# Shaping a nanobody against a Marthavirus ssDNA binding protein

The target was a single-stranded DNA binding protein from Marthavirus, possibly just one domain of it. Its site spanned helices, strands and loops, mixing aromatic and aliphatic side chains with polar and charged ones. Every structure and binding effect described here was computed, not measured.

Target sequence: MLTQAQAVEQAKAELGKDWDERRGTFDVAIELEDDQDFVVIAGAREWLVDQNLDYATYDDSFYWMDKRSGELREGSQMNEPDITKMSKTRRIDGKPTDFDESDDEE

Starting nanobody: QVQLQESGGGLVQPGGSLRLSCAASGFIILMSLMNWVRQAPGEGREWVSSIVGIGDNTYYADSVKGRFTIARDNVKNTLYLLMDSLKSDDTAVYYCARSGTGGIENIESYDSWGQGTQVTVSS

Here is the predicted structure of the unmutated complex.
């Protein structure tokens, strides 16, 4: 299985081929996963890392990377199977993706 | 179809707390730039807070820093605003909204809005 670091390097190599440097510095963010896939976001480091709002995008797509093969497939926020799969991901750093089990008590 | 629906508003005493919820459908809230905006009677809309990026970076208006917390729940696809130490000046209709091409700084460019939930802080 690929580590997160290996996934970053492989995703950068594949997704960065046609990057236009005028959009910023190419980078990827891999912060979410499930048992099969990493969630890969590609874009400007100035947005992905530095949260510089001048580089923010509202892209409807991301990539699933298979943890065994490193194969990428495009996902979409407009695709219900992808929405469902995303809701079941976890953060790689171990922080929760849900907001407290008691949020329904309000 | 993109929809946002707020809930959790109500009447509260000064110093009290409320948690607002905004249920989202038709898009992935975790992947979006999401905002809370409020409007008091007879006033313009005031940006309150934003949460952006998968890293959950948060931003707050100076008037609410330290008292309000924005959060989101990936499992429920829901945005929250936790309001503590409420003051009469916090009385308003609170809206959740998704940023459009203008980013979080341009409220007029927000592309999806909820219907709003009333928060009333009575002294």
């Amino acid at each position: 299985m690929l580590t997160q670091a290996q996934a970053v390097e492989q995703a950068k190599a594949e997704l960065g081929k046609d990057w236009d440097e005028r959009r910023g510095t190419f980078d990827v963010a891999i912060e979410l996963e499930d048992d099969q896939d990493f969630v890969v976001i590609a874009g400007a480091r100035e947005w992905l890392v530095d949260q510089n709002l001048d580089y923010a995008t509202y892209d409807d797509s991301f990539y699933w990377m298979d943890k065994r093969s490193g194969e990428l497939r495009e996902g979409s926020q407009m695709n219900e199977p992808d929405i469902t799969k995303m809701s079941k991901t976890r953060r790689i750093d171990g922080k929760p993706t849900d907001f407290d089990e008691s949020d329904d008590e309000e | 179809q993109v929809q946002l629906q707020e809930s959790g508003g109500g009447l509260v005493q000064p110093g009290g707390s409320l948690r607002l919820s905004c249920a989202a459908s038709g898009f992935i809230i975790l992947m979006s730039l999401m905002n809370w905006v409020r409007q008091a009677p007879g006033e313009g809309r005031e940006w309150v807070s934003s949460i952006v990026g998968i890293g959950d970076n948060t931003y707050y208006a100076d008037s609410v820093k330290g008292r309000f917390t924005i959060a989101r729940d990936n499992v429920k696809n829901t945005l929250y605003l936790l309001m503590d130490s409420l003051k009469s000046d916090d009385t308003a209709v609170y809206y959740c909204a998704r940023s459009g091409t203008g980013g979080i700084e341009n409220i007029e460019s927000y592309d999806s809005w909820g219907q709003g939930t009333q928060v009333t802080v009575s002294s």

Residues are numbered sequentially along each chain, not by an antibody scheme. The nanobody met the target through its binding loops (CDR1, CDR2 and CDR3) and part of its framework. A script made each candidate by mutating the template, meaning the best design up to that point.

## CDR1, CDR2 and the surface around target Ile41

Candidate 1 changed Ile54 to Val in CDR2. The isoleucine lay against target Glu31 and Ile41, and its backbone hydrogen-bonded to target Arg91. The candidate was a poorer predicted binder than the template. It could not be placed reliably on the target, but valine is one carbon smaller and may have left a gap in this version of the interface.

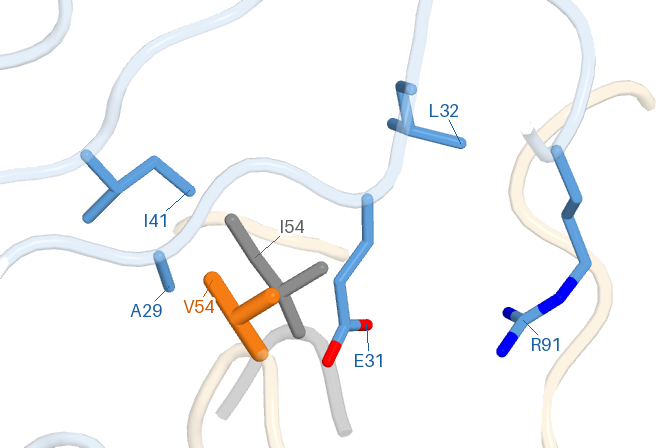
Binder Ile54 to Val, with the old side chain in gray, the new one in orange, and target residues including Glu31, Ile41 and Arg91 in blue. Here and below, any dashes link polar atoms that lie close in one sampled model; only those that persist from model to model count as bonds in the text.

Candidate 2 combined Phe27 to Leu and Met31 to Asn in CDR1 with Gly55 to His in CDR2. Met31 nestled among target Ile41, Phe62, Gln77 and Met86, whereas Phe27 only grazed target Gln77 and Ile83, and Gly55 target Glu31. The combination underperformed in silico and gave no dependable structure. A polar amide in a largely nonpolar pocket was one plausible cost.

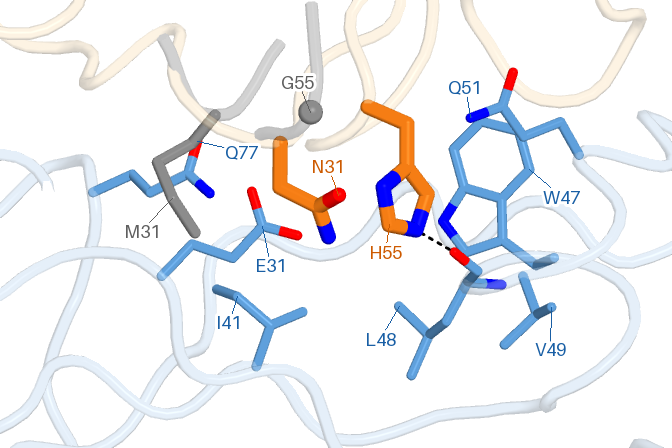
Binder Met31 to Asn and Gly55 to His, with target Glu31, Ile41, Trp47 and Gln77.

Candidate 3 paired Met31 to Leu with Ile54 to Val, altering residues that both rested on target Ile41. It was predicted to bind worse, and its placement was uncertain. The valine had already been unfavorable alone in this template, so little could be inferred about the leucine.

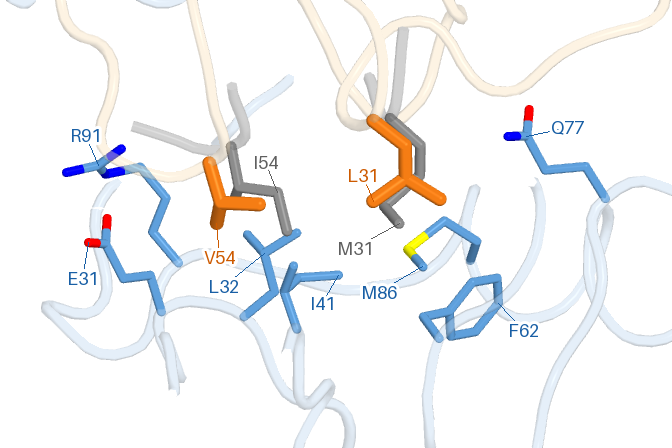
Binder Met31 to Leu and Ile54 to Val, with target Glu31, Ile41, Phe62 and Met86.

In candidate 4, Phe27 to Tyr and Ile28 to Phe in CDR1 accompanied Gly100 to Arg in CDR3. Ile28 fitted against target Phe62, Gln77, Ile83 and Met86, with Phe27 at the edge of that patch, while Gly100 brushed target Tyr58. The result was a poorer predicted binder with no clear binding geometry. A rigid ring at position 28 may have crowded the patch, though the other mutations could have contributed.

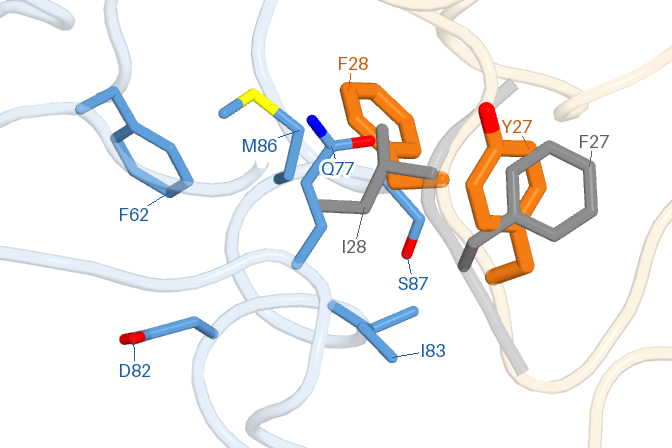
Binder Ile28 to Phe and Phe27 to Tyr, with target Phe62, Gln77, Ile83 and Met86.

Candidate 5 changed Leu30 to Ile, where CDR1 leaned on target Leu32. It underperformed in silico, leaving no trustworthy contacts to inspect. These isomers differ in where they branch, and a branch nearer the backbone perhaps fitted this version of the loop less well.

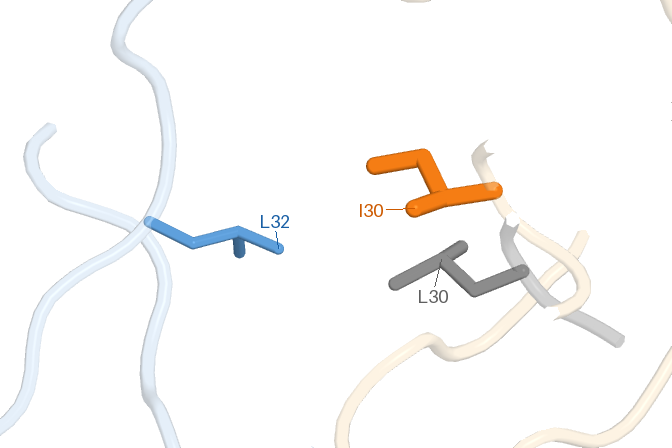
Binder Leu30 to Ile beside target Leu32.

Candidate 6 joined Met31 to Leu, in the pocket by target Phe62, with Val52 to Ile, where CDR2 met target Trp47. Predicted binding was worse. Both mutations preserved nonpolar character, and without a reliable model of the complex the loss went unexplained.

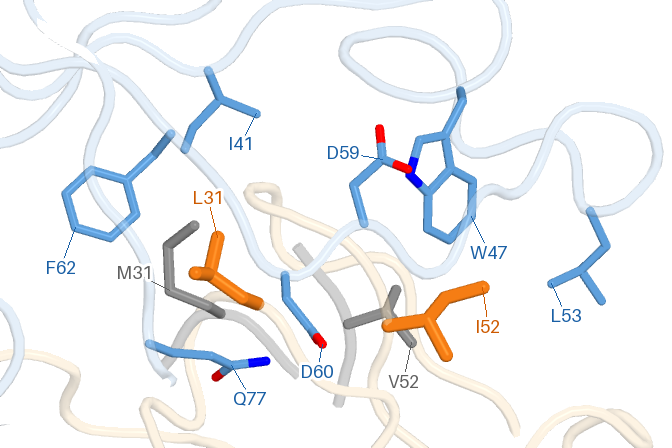
Binder Met31 to Leu and Val52 to Ile, with target Ile41, Trp47, Leu53 and Phe62.

Candidate 7 carried Met31 to Leu, Leu33 to Ile and Gly55 to Arg. Met31 occupied the pocket by target Phe62, Leu33 in CDR1 lay on target Trp47, and Gly55 hardly reached target Glu31. This candidate outperformed the template in silico and replaced it. Leu31 kept target Phe62 and Gln77 but lost Ile41 and Met86, while Ile33 reached target Tyr58 as well as Trp47. Arg55 formed a salt bridge with target Glu31, and framework Asp73 gained packing against target Phe99. The charge pair and wider aromatic contact were likely contributors, although neither was tested alone.

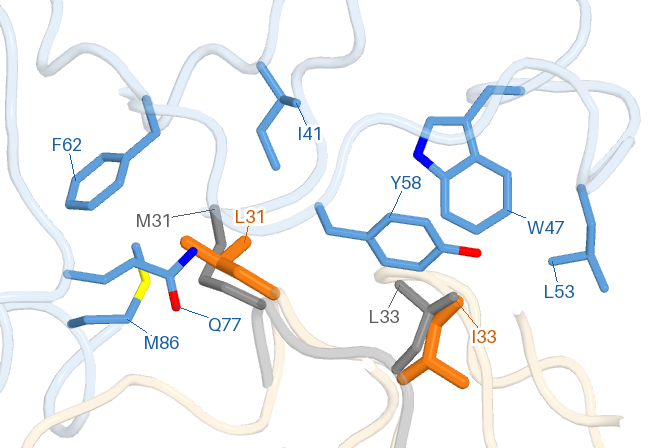
Binder Met31 to Leu and Leu33 to Ile, with target Trp47, Tyr58, Phe62 and Gln77.

## CDR2 and its neighboring loops

Candidate 8 changed Asn57 to Glu, at a CDR2 position resting against target Gln51. It was predicted to bind worse than the new template. The glutamate still touched that glutamine, so the contacts did not explain the result. Added negative charge may have been unwelcome on this acidic target.

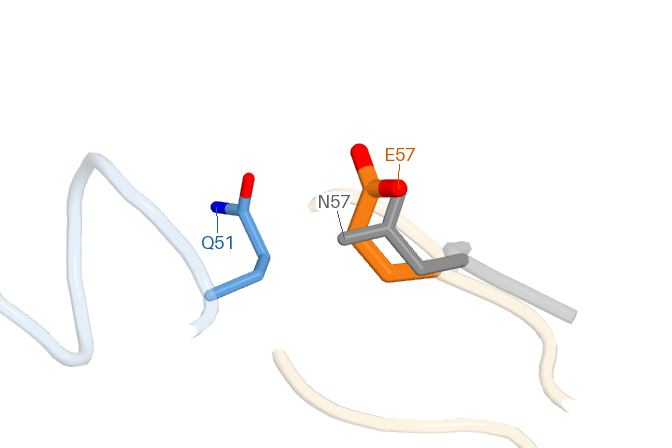
Binder Asn57 to Glu beside target Gln51.

Candidate 9 combined Phe27 to Leu with Glu105 to Arg. Phe27 skimmed target Gln77 and Ile83, and Glu105 in CDR3 had no lasting contact with the target. The pair underperformed by a large margin in silico, and no convincing complex emerged. Either residue might have mattered indirectly, by supporting the shape of its loop.

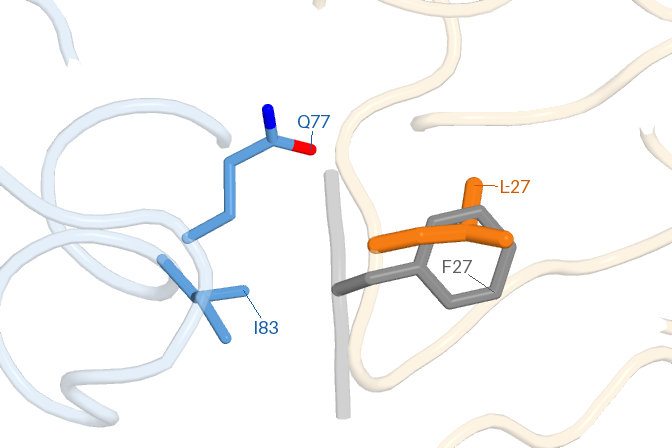
Binder Phe27 to Leu, with target Gln77 and Ile83.

Candidate 10 brought together Val52 to Ile and Gly100 to Lys. The valine sat on target Trp47, and the glycine lightly touched target Tyr58. A better predicted binder resulted, and it became the template. Ile52 spanned target Trp47 and Leu53, while Lys100 made a main-chain hydrogen bond with the backbone of target Tyr58. Elsewhere, binder Ile54 picked up target Leu32, and binder Arg55 hydrogen-bonded to the backbone of target Val49. Fuller packing and a better anchored CDR3 may both have helped, but their shares could not be separated, and Ile52 had earlier appeared in an unfavorable pair.

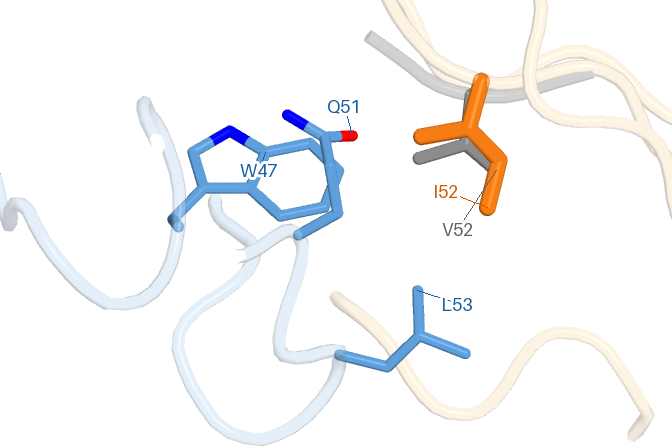
Binder Val52 to Ile, with target Trp47, Gln51 and Leu53.

Candidate 11 changed Ile54 to Val. In this template the isoleucine contacted target Glu31 and Leu32, with its backbone bonded to target Arg91. The candidate was predicted to bind better and was carried forward. Val54 retained target Leu32 and Arg91 but gave up Glu31. Binder Ile33 also lost target Trp47, and binder Arg55 its bond to target Val49, so the contacts offered no evident reason for the gain. The same mutation had been unfavorable in candidate 1. Perhaps the smaller side chain fitted only once neighboring binder positions 52 and 55 had grown.

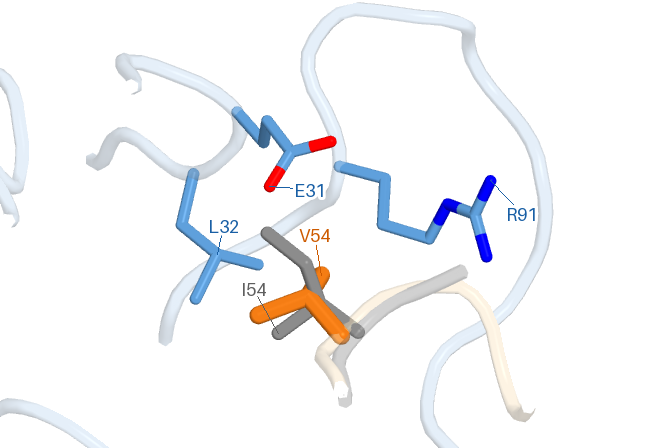
Binder Ile54 to Val, with target Glu31, Leu32 and Arg91.

Candidate 12 altered every binding loop, through Ser32 to Tyr, Arg55 to Gln and Gly102 to Ala. Ser32 hydrogen-bonded to target Gln77, Arg55 engaged target Glu31 and the backbone of target Leu48, and Gly102 paired its backbone with that of target Ala56. This was a far poorer predicted binder, with no settled position on the target. Glutamine cannot form a salt bridge, and the other replacements added bulk at hydrogen-bonding sites, so any of them could have been costly.

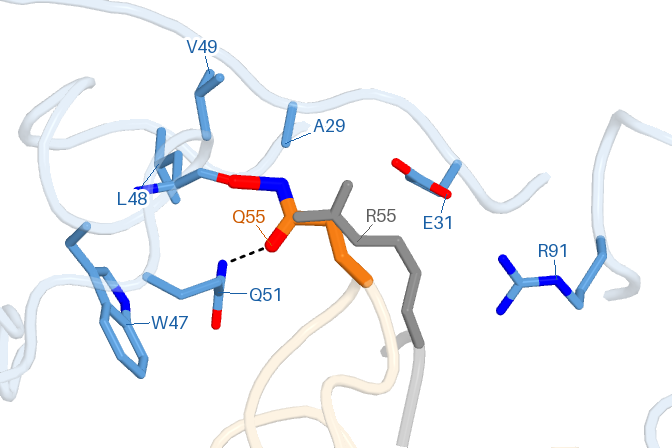
Binder Arg55 to Gln, with target Glu31, Leu48, Val49 and Arg91.

## The rim and core of the interface

Candidate 13 changed Gly26 to Phe at the edge of CDR1, where the glycine made glancing contact with target Gln77, Met78, Glu80 and Ile83. It underperformed in silico. The ring lay against target Glu80, and framework Arg19 gained a salt bridge with target Glu101, but binder Ile28 lost target Phe62. Peripheral gains apparently failed to repay the loss of nonpolar packing.

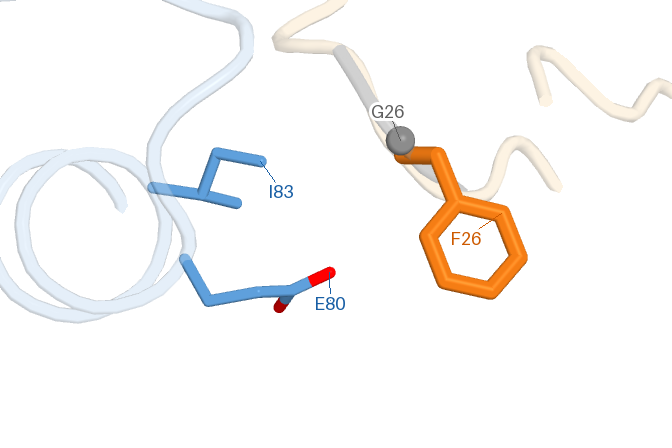
Binder Gly26 to Phe, with target Glu80 and Ile83.

Candidate 14 carried Ile52 to Phe, Gly53 to Pro and Thr101 to Val. Ile52 sat among target Trp47, Leu53 and Tyr58, the backbone of Gly53 hydrogen-bonded to that tyrosine, and Thr101 in CDR3 grazed target Ala56. The candidate was predicted to bind much worse, and its contacts could not be established. Phenylalanine may have overfilled the space, or proline, which restricts the backbone and lacks an amide hydrogen, may have distorted CDR2.

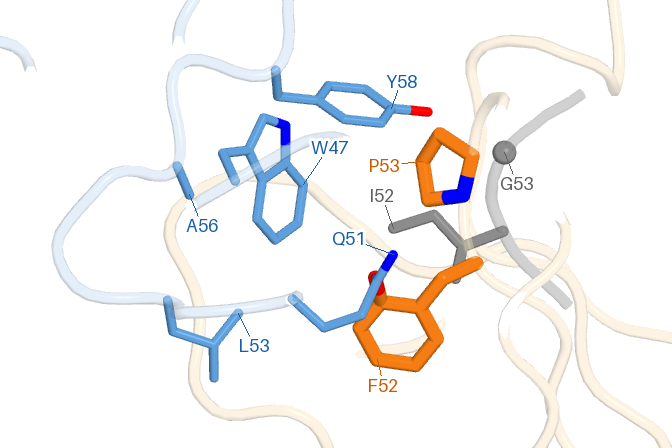
Binder Ile52 to Phe and Gly53 to Pro, with target Trp47, Leu53 and Tyr58.

Candidate 15 paired Ile29 to Val with Leu30 to Ile in CDR1. Ile29 had no persistent partner on the target, while Leu30 touched target Leu32. Predicted binding was about the same, and the template stayed. Ile30 preserved the contact, Val29 remained unengaged, and framework Asn74 gained a hydrogen bond to target Thr89. The cost of Ile30 in candidate 5 thus seemed to depend on its surroundings.

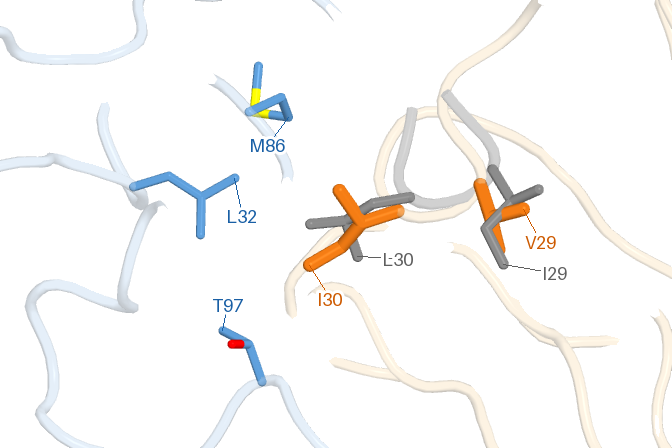
Binder Leu30 to Ile and Ile29 to Val, with target Leu32, Met86 and Thr97.

Candidate 16 changed Ile107 to Leu, at a CDR3 position without consistent target contact. It roughly matched the template in silico and was not adopted. The leucine found no partner either, which probably explained why so conservative a mutation mattered little.

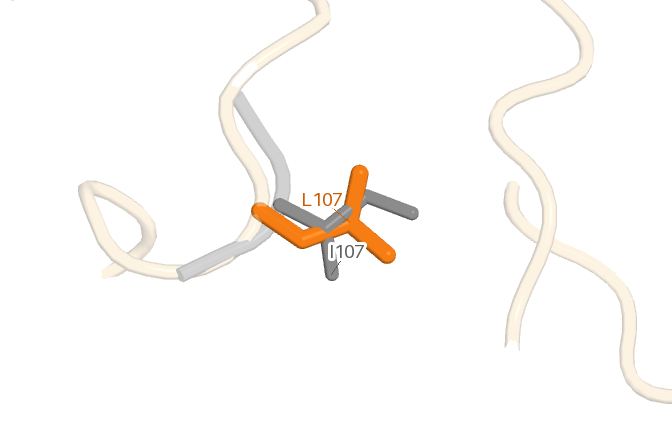
Binder Ile107 to Leu, with no target residue near enough to be drawn.

Candidate 17 combined Leu31 to Phe with Thr101 to Ile. Leu31 was by then seated against target Phe62, Gln77 and Met86, and Thr101 only brushed target Ala56. A much poorer predicted binder resulted, with no reliable bound arrangement. The pocket may have been too tight for a ring, although the CDR3 mutation could also have been responsible.

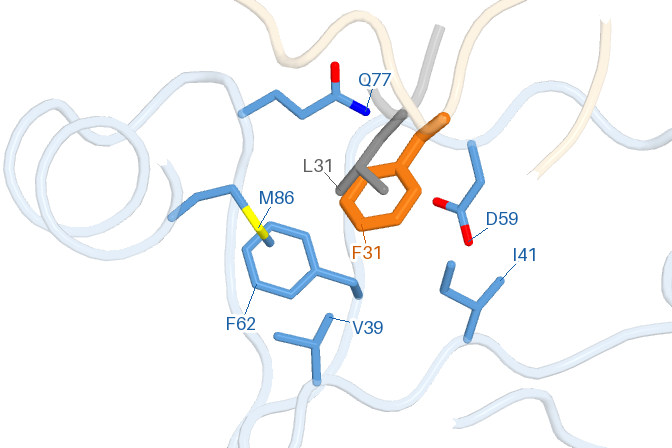
Binder Leu31 to Phe, with target Ile41, Phe62, Gln77 and Met86.

Candidate 18 introduced Gly26 to Thr and Ile33 to Met. Gly26 skirted target Gln77, Met78, Glu80 and Ile83, while Ile33 pressed on target Tyr58. The candidate heavily underperformed in silico. Thr26 made only faint contact with target Gln77, Met78 and Ile83, and Met33 had no stable hold on the target. Losing the tyrosine contact was a likely cause, possibly compounded by the loss of glycine's flexibility.

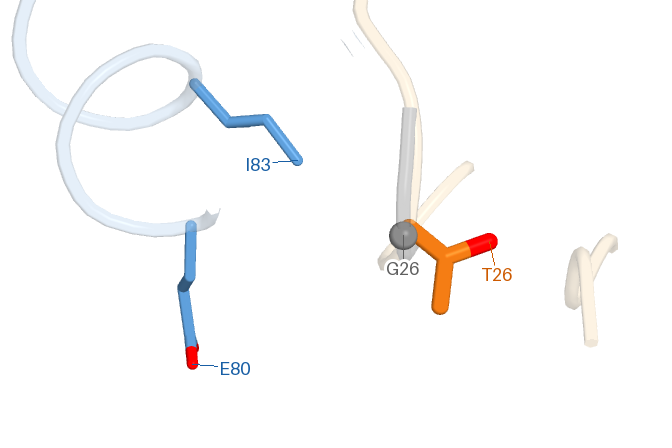
Binder Gly26 to Thr, with target Glu80 and Ile83.

Candidate 19 carried Asn57 to Leu, Lys100 to Asn and Thr101 to Trp. Asn57 lightly touched target Trp47 and Gln51, as Thr101 did target Ala56. Lys100 hydrogen-bonded through its backbone to target Thr57 and Tyr58, and formed a salt bridge with target Asp60. The candidate was predicted to bind far worse and yielded no dependable complex. Removing the positive charge while placing a bulky indole next door may have unseated CDR3.

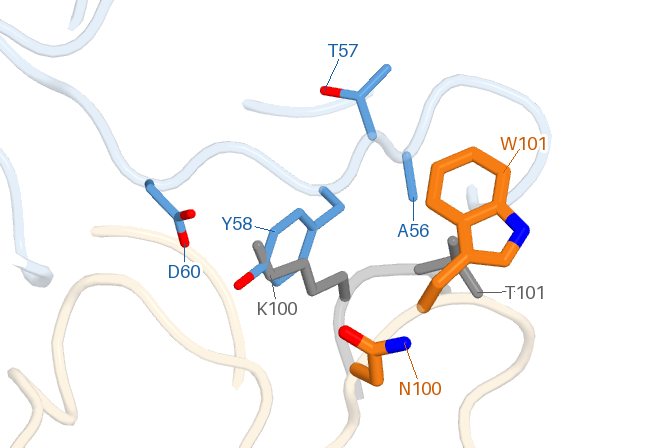
Binder Thr101 to Trp and Lys100 to Asn, with target Ala56, Thr57, Tyr58 and Asp60.

## The interface as a whole

The best design overall was candidate 11, a far better predicted binder than the starting nanobody, with a confidently modelled interface. It carried Met31 to Leu, Leu33 to Ile, Val52 to Ile, Ile54 to Val, Gly55 to Arg and Gly100 to Lys.

Final nanobody: QVQLQESGGGLVQPGGSLRLSCAASGFIILLSIMNWVRQAPGEGREWVSSIIGVRDNTYYADSVKGRFTIARDNVKNTLYLLMDSLKSDDTAVYYCARSKTGGIENIESYDSWGQGTQVTVSS

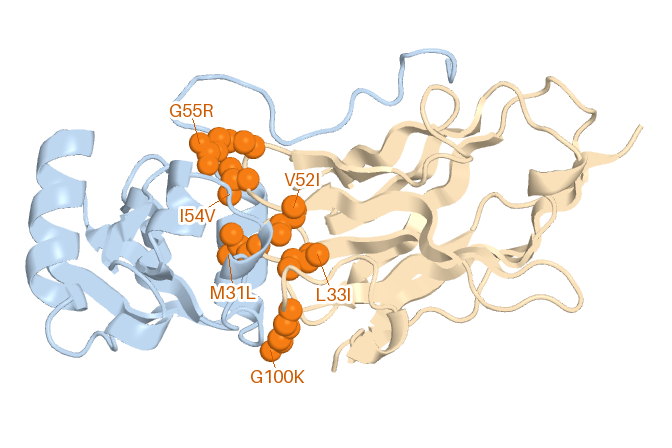
The whole final complex, with the target in pale blue, the binder in pale orange, and side chains that differ from the start as orange spheres.

The predictions favored moderately sized aliphatic side chains on the target's nonpolar patches. Binder Ile28 and Leu31 covered target Phe62, Gln77 and Met86. Binder Ile33, Ile52 and Ile104 shared the surface formed by target Trp47, Leu53 and Tyr58, and binder Leu30 and Val54 met target Leu32. Framework Ala71, Asp73, Tyr80 and Leu82 surrounded target Phe99, and binder Asn74 bonded to the target backbone, though no mutation tested these positions.

Around that packing, the favored designs placed positive charges opposite particular carboxylates, with binder Arg55 facing target Glu31 and binder Lys100 facing target Asp60. They also kept binder Ser32, Gly53 and Gly102, small residues that made hydrogen bonds to the target.

The predictions disfavored replacing binder Gly26 or putting glutamate at position 57. On evidence from combined mutations only, they also argued against aromatic rings at binder positions 28, 31, 32 and 52, proline at 53, methionine at 33, replacing Phe27 or Thr101, and removing either salt bridge. The choice between isoleucine and valine at position 54 depended on the rest of the binder, so a conservative mutation rejected in one template was worth retesting in another.